# Fitting a nanobody to a helical face of SRP19

How does a protein grip a surface that offers mostly small side chains? This site on the signal recognition particle 19 kDa protein of Halobacterium salinarum was largely helical, with alanines lying among leucines, tyrosines and a few acidic residues. A binder had to cover the nonpolar patches while accommodating the polar groups beside them.

The target sequence: MVENVIWPAYFDAALSRRDGRRVPMELAVEEPSIDEIATAVQQVGYDAVVERDVAYPRRHWDAAGRVLVKDADDAKNTLVQAVAAYVGALRD

The starting nanobody: QVQLVESGGGLVQAEGSLRLSCLVSGDIFTAYLLGWYRQAPGKQREFVARILLGDSTKYADSVRGRFTISKDNSKKTLYLQMGSLQPEDTAVYYCRLLSGKFYWGQGTQVTVSS

The two are predicted to dock like this:
């Protein structure tokens, strides 16, 4: 199956959508961490691989890492929303 | 406030079937995740199956092909149809809902005898 790549920028409340945020502000968080995202990916039923020290292309100076989602078969927007909601709930 | 109440657990012989229900005392069609998790004695709670917004389903490898997750929005109920049960499926099964917060049920015991 195809791997989906999940970047911390997708959830970052400090970024505009043009800068890479993919969720509405009510689902965004401050300073999303790669470990929270990996946990959320696992909790929605996927194996996750953390790649640290990889920079988001639009922020090539900031190596915040990324999460590879193994065997992803959910639509990416659906998966990203669930991950965002999970991360937000973890910070509760 | 959302409350989740599981039912349908019990004692069943290997190869048997059970259907678990989880009644939600709130609105469930806006939930980002509805799912079933289980915890065997001395083990951590583990993922079993879940439905995301848009009705996409996923199952743990250990239950794929044997269990079916479904929901009925009009009855505010999440279901887990469990078939071909094995002793290794013995656990407390928890219903989970994710919206703005996590909600868990109190769990229902499933015991599979050989």
């Amino acid at each position: 199956m195809v791997e989906n790549v999940i970047w911390p920028a997708y959830f970052d409340a400090a970024l505009s959508r043009r800068d890479g945020r993919r969720v509405p502000m009510e689902l965004a968080v401050e300073e999303p961490s790669i470990d929270e995202i990996a946990t959320a990916v696992q909790q929605v039923g996927y194996d996750a691989v953390v790649e640290r020290d990889v920079a988001y292309p639009r922020r090539h100076w900031d190596a915040a890492g990324r999460v590879l989602v193994k065997d992803a078969d959910d639509a990416k927007n659906t998966l990203v929303q669930a991950v965002a909601a999970y991360v937000g709930a973890l910070r509760d | 406030q959302v409350q989740l109440v599981e039912s349908g657990g019990g004692l069943v012989q290997a190869e048997g079937s059970l259907r678990l229900s989880c009644l939600v005392s709130g609105d469930i069609f806006t939930a980002y995740l509805l799912g079933w998790y289980r915890q065997a004695p001395g083990k951590q709670r583990e993922f079993v199956a879940r439905i995301l917004l848009g009705d996409s389903t996923k199952y743990a490898d250990s239950v794929r092909g044997r269990f079916t997750i479904s929901k009925d929005n009009s009855k505010k109920t999440l279901y887990l149809q469990m078939g071909s049960l094995q002793p290794e499926d013995t656990a407390v099964y928890y219903c989970r809902l994710l919206s703005g917060k996590f909600y868990w049920g109190q769990g229902t015991q499933v015991t599979v005898s050989s």

Numbering runs sequentially along each chain, without an antibody scheme. All structures and binding outcomes here were computed, and none was measured. Each mutant was built on the best design so far, the template, and compared with it.

## CDR2 and CDR3 against the target

The mutant taking binder leucine 52 to tyrosine showed greatly reduced predicted binding. In CDR2, the leucine had rested against target Thr78 and Ala82, whereas the mutant could not be placed reliably. The ring was probably too large for that spot.

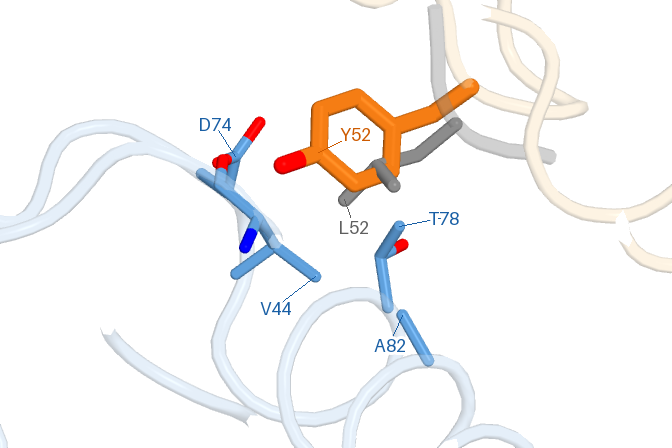
Leucine 52 to tyrosine is overlaid on the template's pose near target Val44, Asp74, Thr78 and Ala82, with the old side chain gray, the new one orange and target residues blue. These views use one predicted model apiece and draw its polar contacts as dashes; only those that persist from model to model count as bonds in the text.

The modeled complex suggested that arginine 96 to valine, in CDR3, left binding about unchanged. The arginine had hydrogen-bonded to target Gln43 and Tyr86, while valine made no lasting contact, and binder Phe47 left target Val44. Those bonds apparently added little net benefit, and the template stayed.

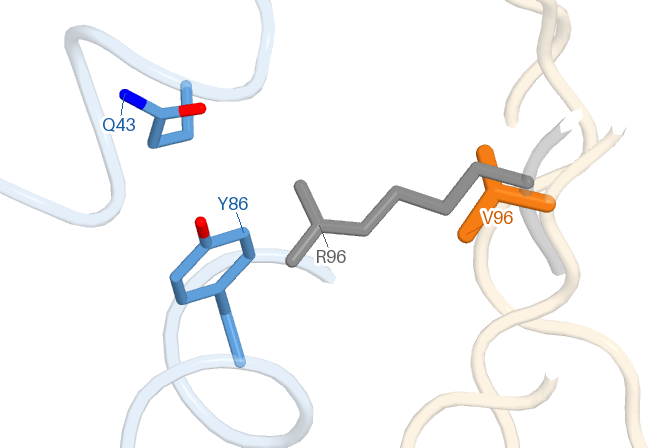
Arginine 96 to valine is shown with target Gln43 and Tyr86.

The binder bearing phenylalanine 102 to tyrosine was expected to engage the target about as tightly as the template. This CDR3 ring had lain against target Tyr86, Ala89 and Leu90. Tyrosine kept only Ala89, and binder Phe47 again left Val44. Another aromatic ring seemed tolerable, but it was not adopted.

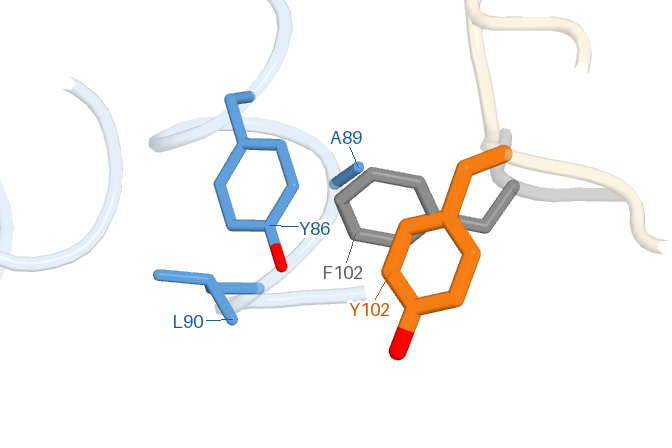
Phenylalanine 102 to tyrosine is shown with target Tyr86, Ala89 and Leu90.

Lysine 58 to isoleucine, together with phenylalanine 102 to tyrosine, was predicted to lower affinity sharply. The CDR2 lysine had lain along target Gly45 and Tyr46, and now no dependable complex emerged. Since the tyrosine alone had been neutral, suspicion fell on the short, branched, uncharged isoleucine.

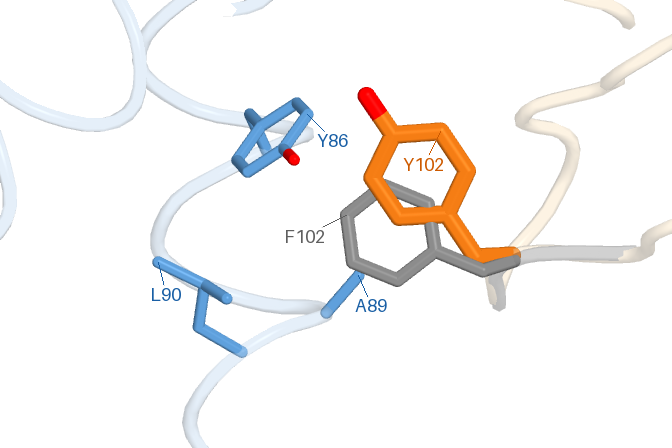
Phenylalanine 102 to tyrosine is overlaid on the template's pose beside target Tyr86, Ala89 and Leu90.

A mutant combining lysine 58 to leucine with phenylalanine 102 to leucine showed far weaker computed binding. Its position on the target was uncertain. It gave up both the lysine beside target Tyr46 and the ring beside target Tyr86, and either loss could have been responsible.

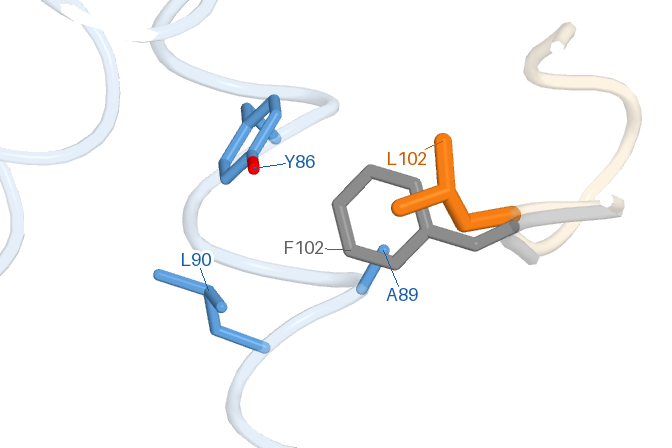
Phenylalanine 102 to leucine is overlaid on the template's pose beside target Tyr86, Ala89 and Leu90.

## CDR1 and the target helix

Modeling suggested that leucine 33 to glutamate tightened binding. The leucine had touched target Val44, whereas the glutamate lay against target Tyr86 and hydrogen-bonded to it. A carboxylate is a good acceptor for a tyrosine hydroxyl, which may explain the gain even though framework Tyr37 and Phe47 lost their contacts with target Gln43, Val44 and Gly45. This mutant became the template.

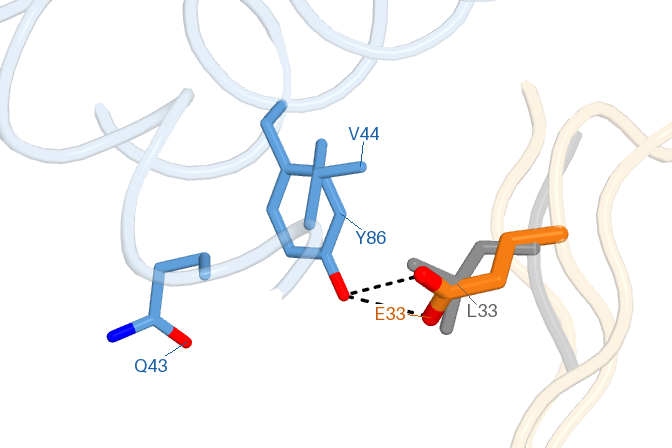
Leucine 33 to glutamate is shown with target Gln43, Val44 and Tyr86.

With tyrosine 32 to proline, the binder was expected to hold the target more tightly than the template did. The tyrosine had covered target Leu27, Gln81 and Ala85. Proline kept the latter two, and binder Gly100 gained a backbone-to-backbone hydrogen bond with target Ala89. A compact, rigid residue may have let the loops settle closer to the helix. The proline was carried forward alongside Glu33.

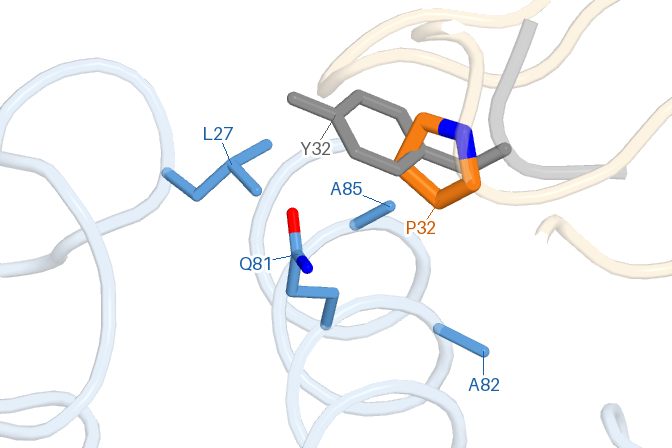
Tyrosine 32 to proline is shown with target Leu27, Gln81, Ala82 and Ala85.

## Around the rim of the site

Arginine 50 to valine, in CDR2, was predicted to lower affinity severely. The arginine had hydrogen-bonded to the backbone of target Val44, and the mutant found no convincing placement. Valine's short hydrocarbon side chain could not supply such a bond, a likely cause.

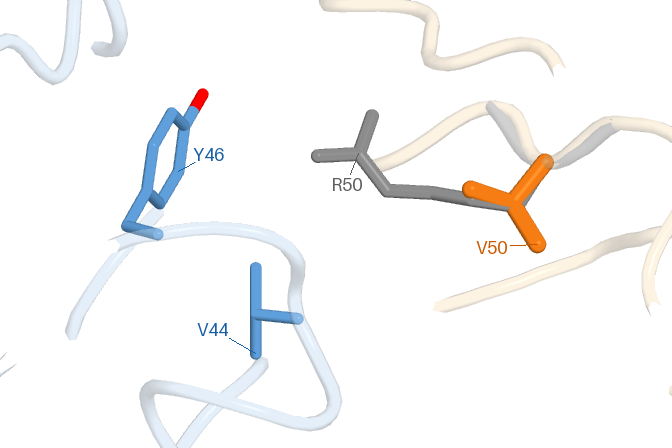
Arginine 50 to valine is overlaid on the template's pose near target Val44 and Tyr46.

The mutant pairing leucine 98 to tyrosine with phenylalanine 102 to tryptophan showed much poorer predicted binding. The original CDR3 residues had together covered target Ala85, Tyr86, Ala89 and Leu90, but the new complex was unresolved. Two larger rings may have crowded the helix, though neither was tested alone.

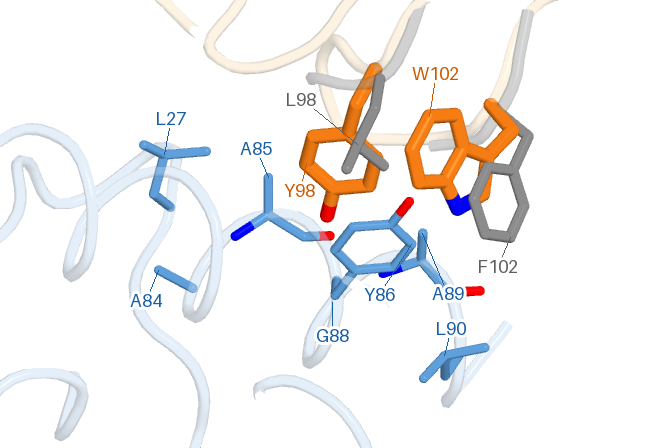
Leucine 98 to tyrosine and phenylalanine 102 to tryptophan are overlaid on the template's pose near target Ala85, Tyr86, Ala89 and Leu90.

The calculations suggested that serine 56 to arginine loosened binding greatly. This CDR2 serine had hydrogen-bonded to target Asp74. Arginine offered a complementary charge, yet no trustworthy arrangement resulted. Perhaps the spacing suited only a short donor.

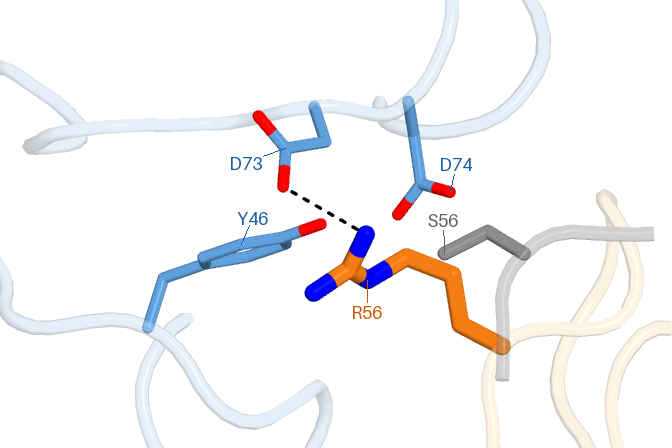
Serine 56 to arginine is shown with target Tyr46, Asp73 and Asp74.

The binder carrying phenylalanine 102 to methionine was expected to engage the target far less tightly. Methionine merely grazed target Ala89 and abandoned Tyr86 and Leu90, although binder Pro32 reached target Leu27. Tyrosine had shed the same contacts harmlessly on the earlier template, so the flat, rigid ring itself may have mattered.

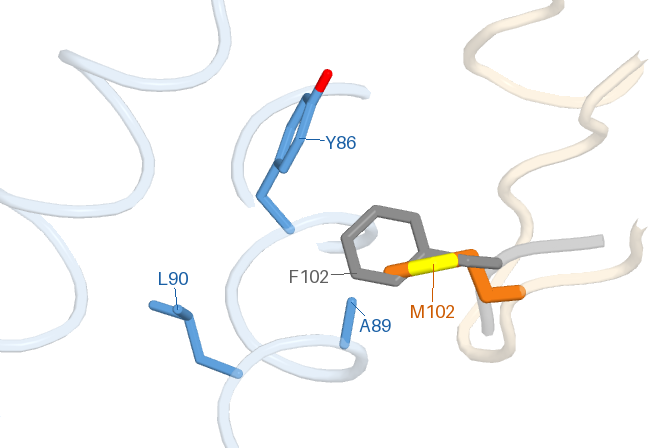
Phenylalanine 102 to methionine is shown with target Tyr86, Ala89 and Leu90.

Lysine 101 to tyrosine was predicted to preserve affinity. The CDR3 lysine had only brushed target Ala89, and tyrosine brushed Ala89 and Asp92, while binder Pro32 again met Leu27. The position seemed too peripheral to matter much, and the template was kept.

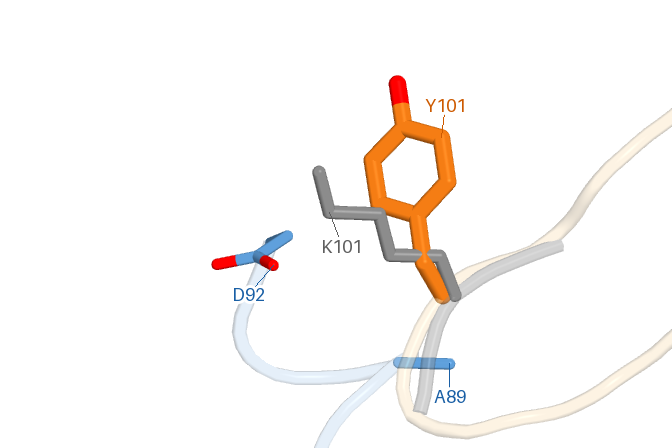
Lysine 101 to tyrosine is shown with target Ala89 and Asp92.

## Loop shape and backbone contacts

Phenylalanine 29 to glutamate with proline 32 to tyrosine showed a large drop in computed binding. Neither residue at binder position 29 held a steady contact, and Tyr32 regained target Leu27. Binder Arg50 gained a salt bridge to target Asp74, and Leu52 reached target Val44, but the backbone bond from Gly100 to target Ala89 vanished. That loss fitted the earlier proline result, although Glu29 could also have disturbed CDR1.

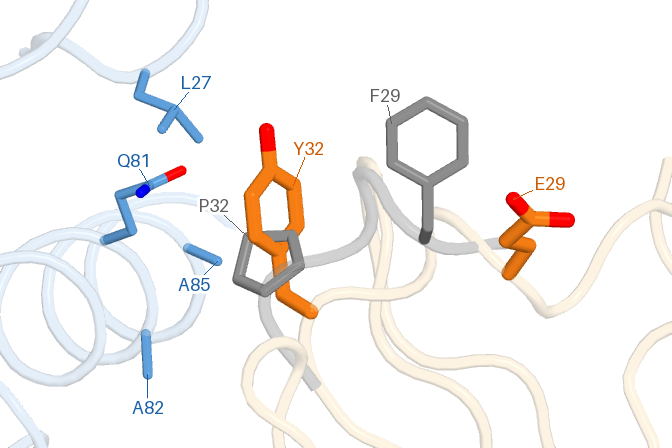
Proline 32 to tyrosine and phenylalanine 29 to glutamate are shown with target Leu27, Gln81, Ala82 and Ala85.

The model suggested that glycine 54 to asparagine weakened binding drastically. The glycine had scarcely touched target Thr78, yet the mutant had no reliable docking position. So faint a contact did not explain the result, but the CDR2 turn may have needed glycine's flexibility or small size.

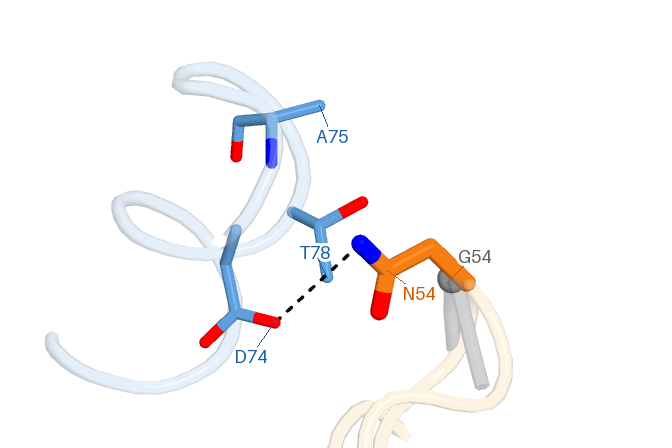
Glycine 54 to asparagine is shown with target Asp74, Ala75 and Thr78.

The binder with arginine 50 to tyrosine was expected to bind much less tightly than the template. As with valine, no credible complex formed to replace the one in which arginine bonded to target Val44. Tyrosine can donate a hydrogen bond, so arginine's reach, flexibility or charge probably counted too.

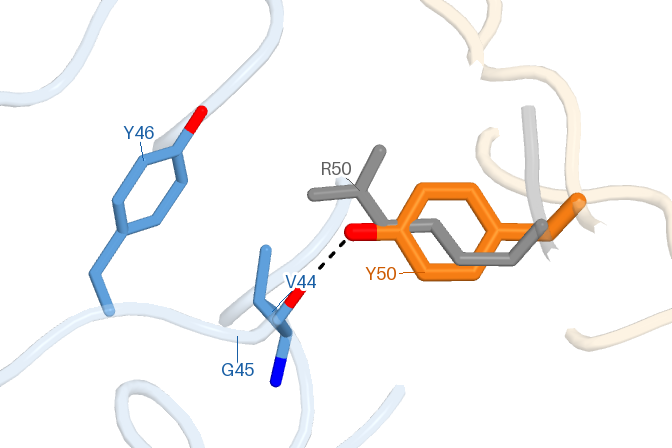
Arginine 50 to tyrosine is shown with target Val44, Gly45 and Tyr46.

Serine 99 to asparagine plus phenylalanine 102 to arginine was predicted to lower affinity steeply. Binder position 99 still only skimmed target Leu27 and Ala85, and Pro32 picked up Leu27. Arg102 touched target Ala89 and hydrogen-bonded to its backbone, but left Tyr86 and Leu90. Losing the ring was a plausible cause, though the mutations were not separated.

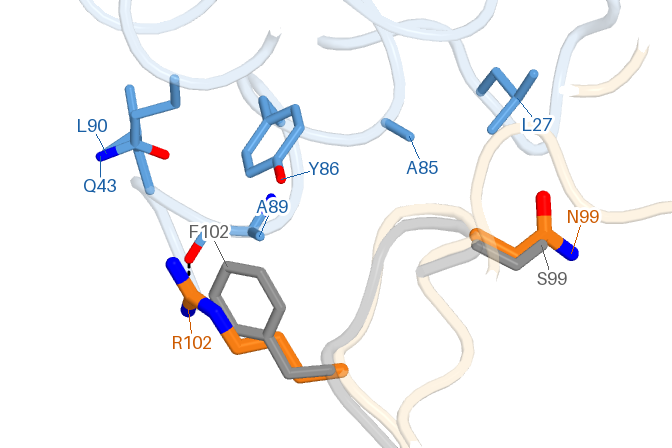
Phenylalanine 102 to arginine and serine 99 to asparagine are shown with target Leu27, Ala85, Tyr86, Ala89 and Leu90.

The mutant joining leucine 98 to asparagine with glycine 100 to serine showed improved predicted binding. Asn98 stayed on target Ala85 but gave up Tyr86, Ser100 kept the backbone bond to target Ala89, and binder Pro32 gained target Leu27. That last contact had also appeared in unimproved mutants, so the contacts offered no clear explanation. Serine may have steadied the loop, but neither mutation could be credited alone. Both were retained.

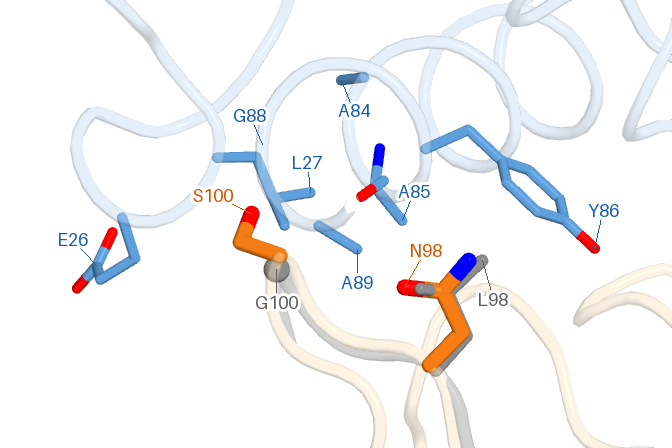
Glycine 100 to serine and leucine 98 to asparagine are shown with target Leu27, Ala85, Tyr86 and Ala89.

## What the target asked of a binder

The best design carried Pro32, Glu33, Asn98 and Ser100. Its interface was modeled with confidence, and its predicted binding was far better than that of the starting nanobody.

Its sequence: QVQLVESGGGLVQAEGSLRLSCLVSGDIFTAPELGWYRQAPGKQREFVARILLGDSTKYADSVRGRFTISKDNSKKTLYLQMGSLQPEDTAVYYCRLNSSKFYWGQGTQVTVSS

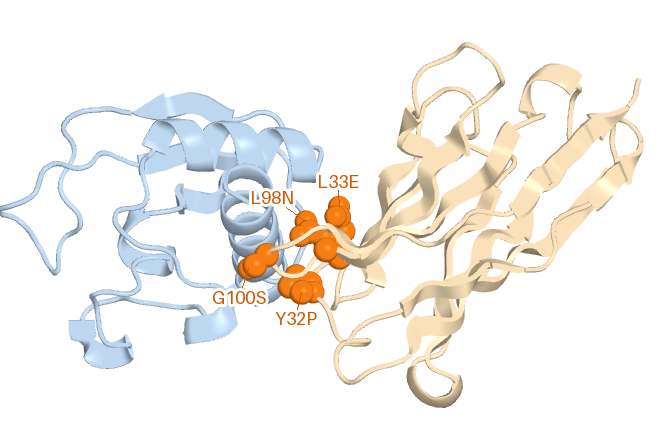
The final complex shows the target in pale blue and the binder in pale orange, with side chains that differ from the start as orange spheres.

Along the target helix, the predictions favored a compact proline at binder position 32 over Leu27, Gln81 and Ala85, a glutamate at 33 to bond with Tyr86, and phenylalanine at 102 against Tyr86, Ala89 and Leu90. They favored Asn98 and Ser100 as a pair, with the CDR3 backbone bonded to target Ala89. Binder positions 96 and 101 each tolerated the replacement tried.

In CDR2, they favored keeping the long donor Arg50 for the backbone of target Val44, the modest hydrophobe Leu52 for Thr78 and Ala82, and the short donor Ser56 for Asp74. Gly54 was best left alone, as probably was Lys58 beside target Gly45 and Tyr46. The predictions argued against adding bulk at 52, 54 or 56, replacing Arg50, or giving up the aromatic ring at 102.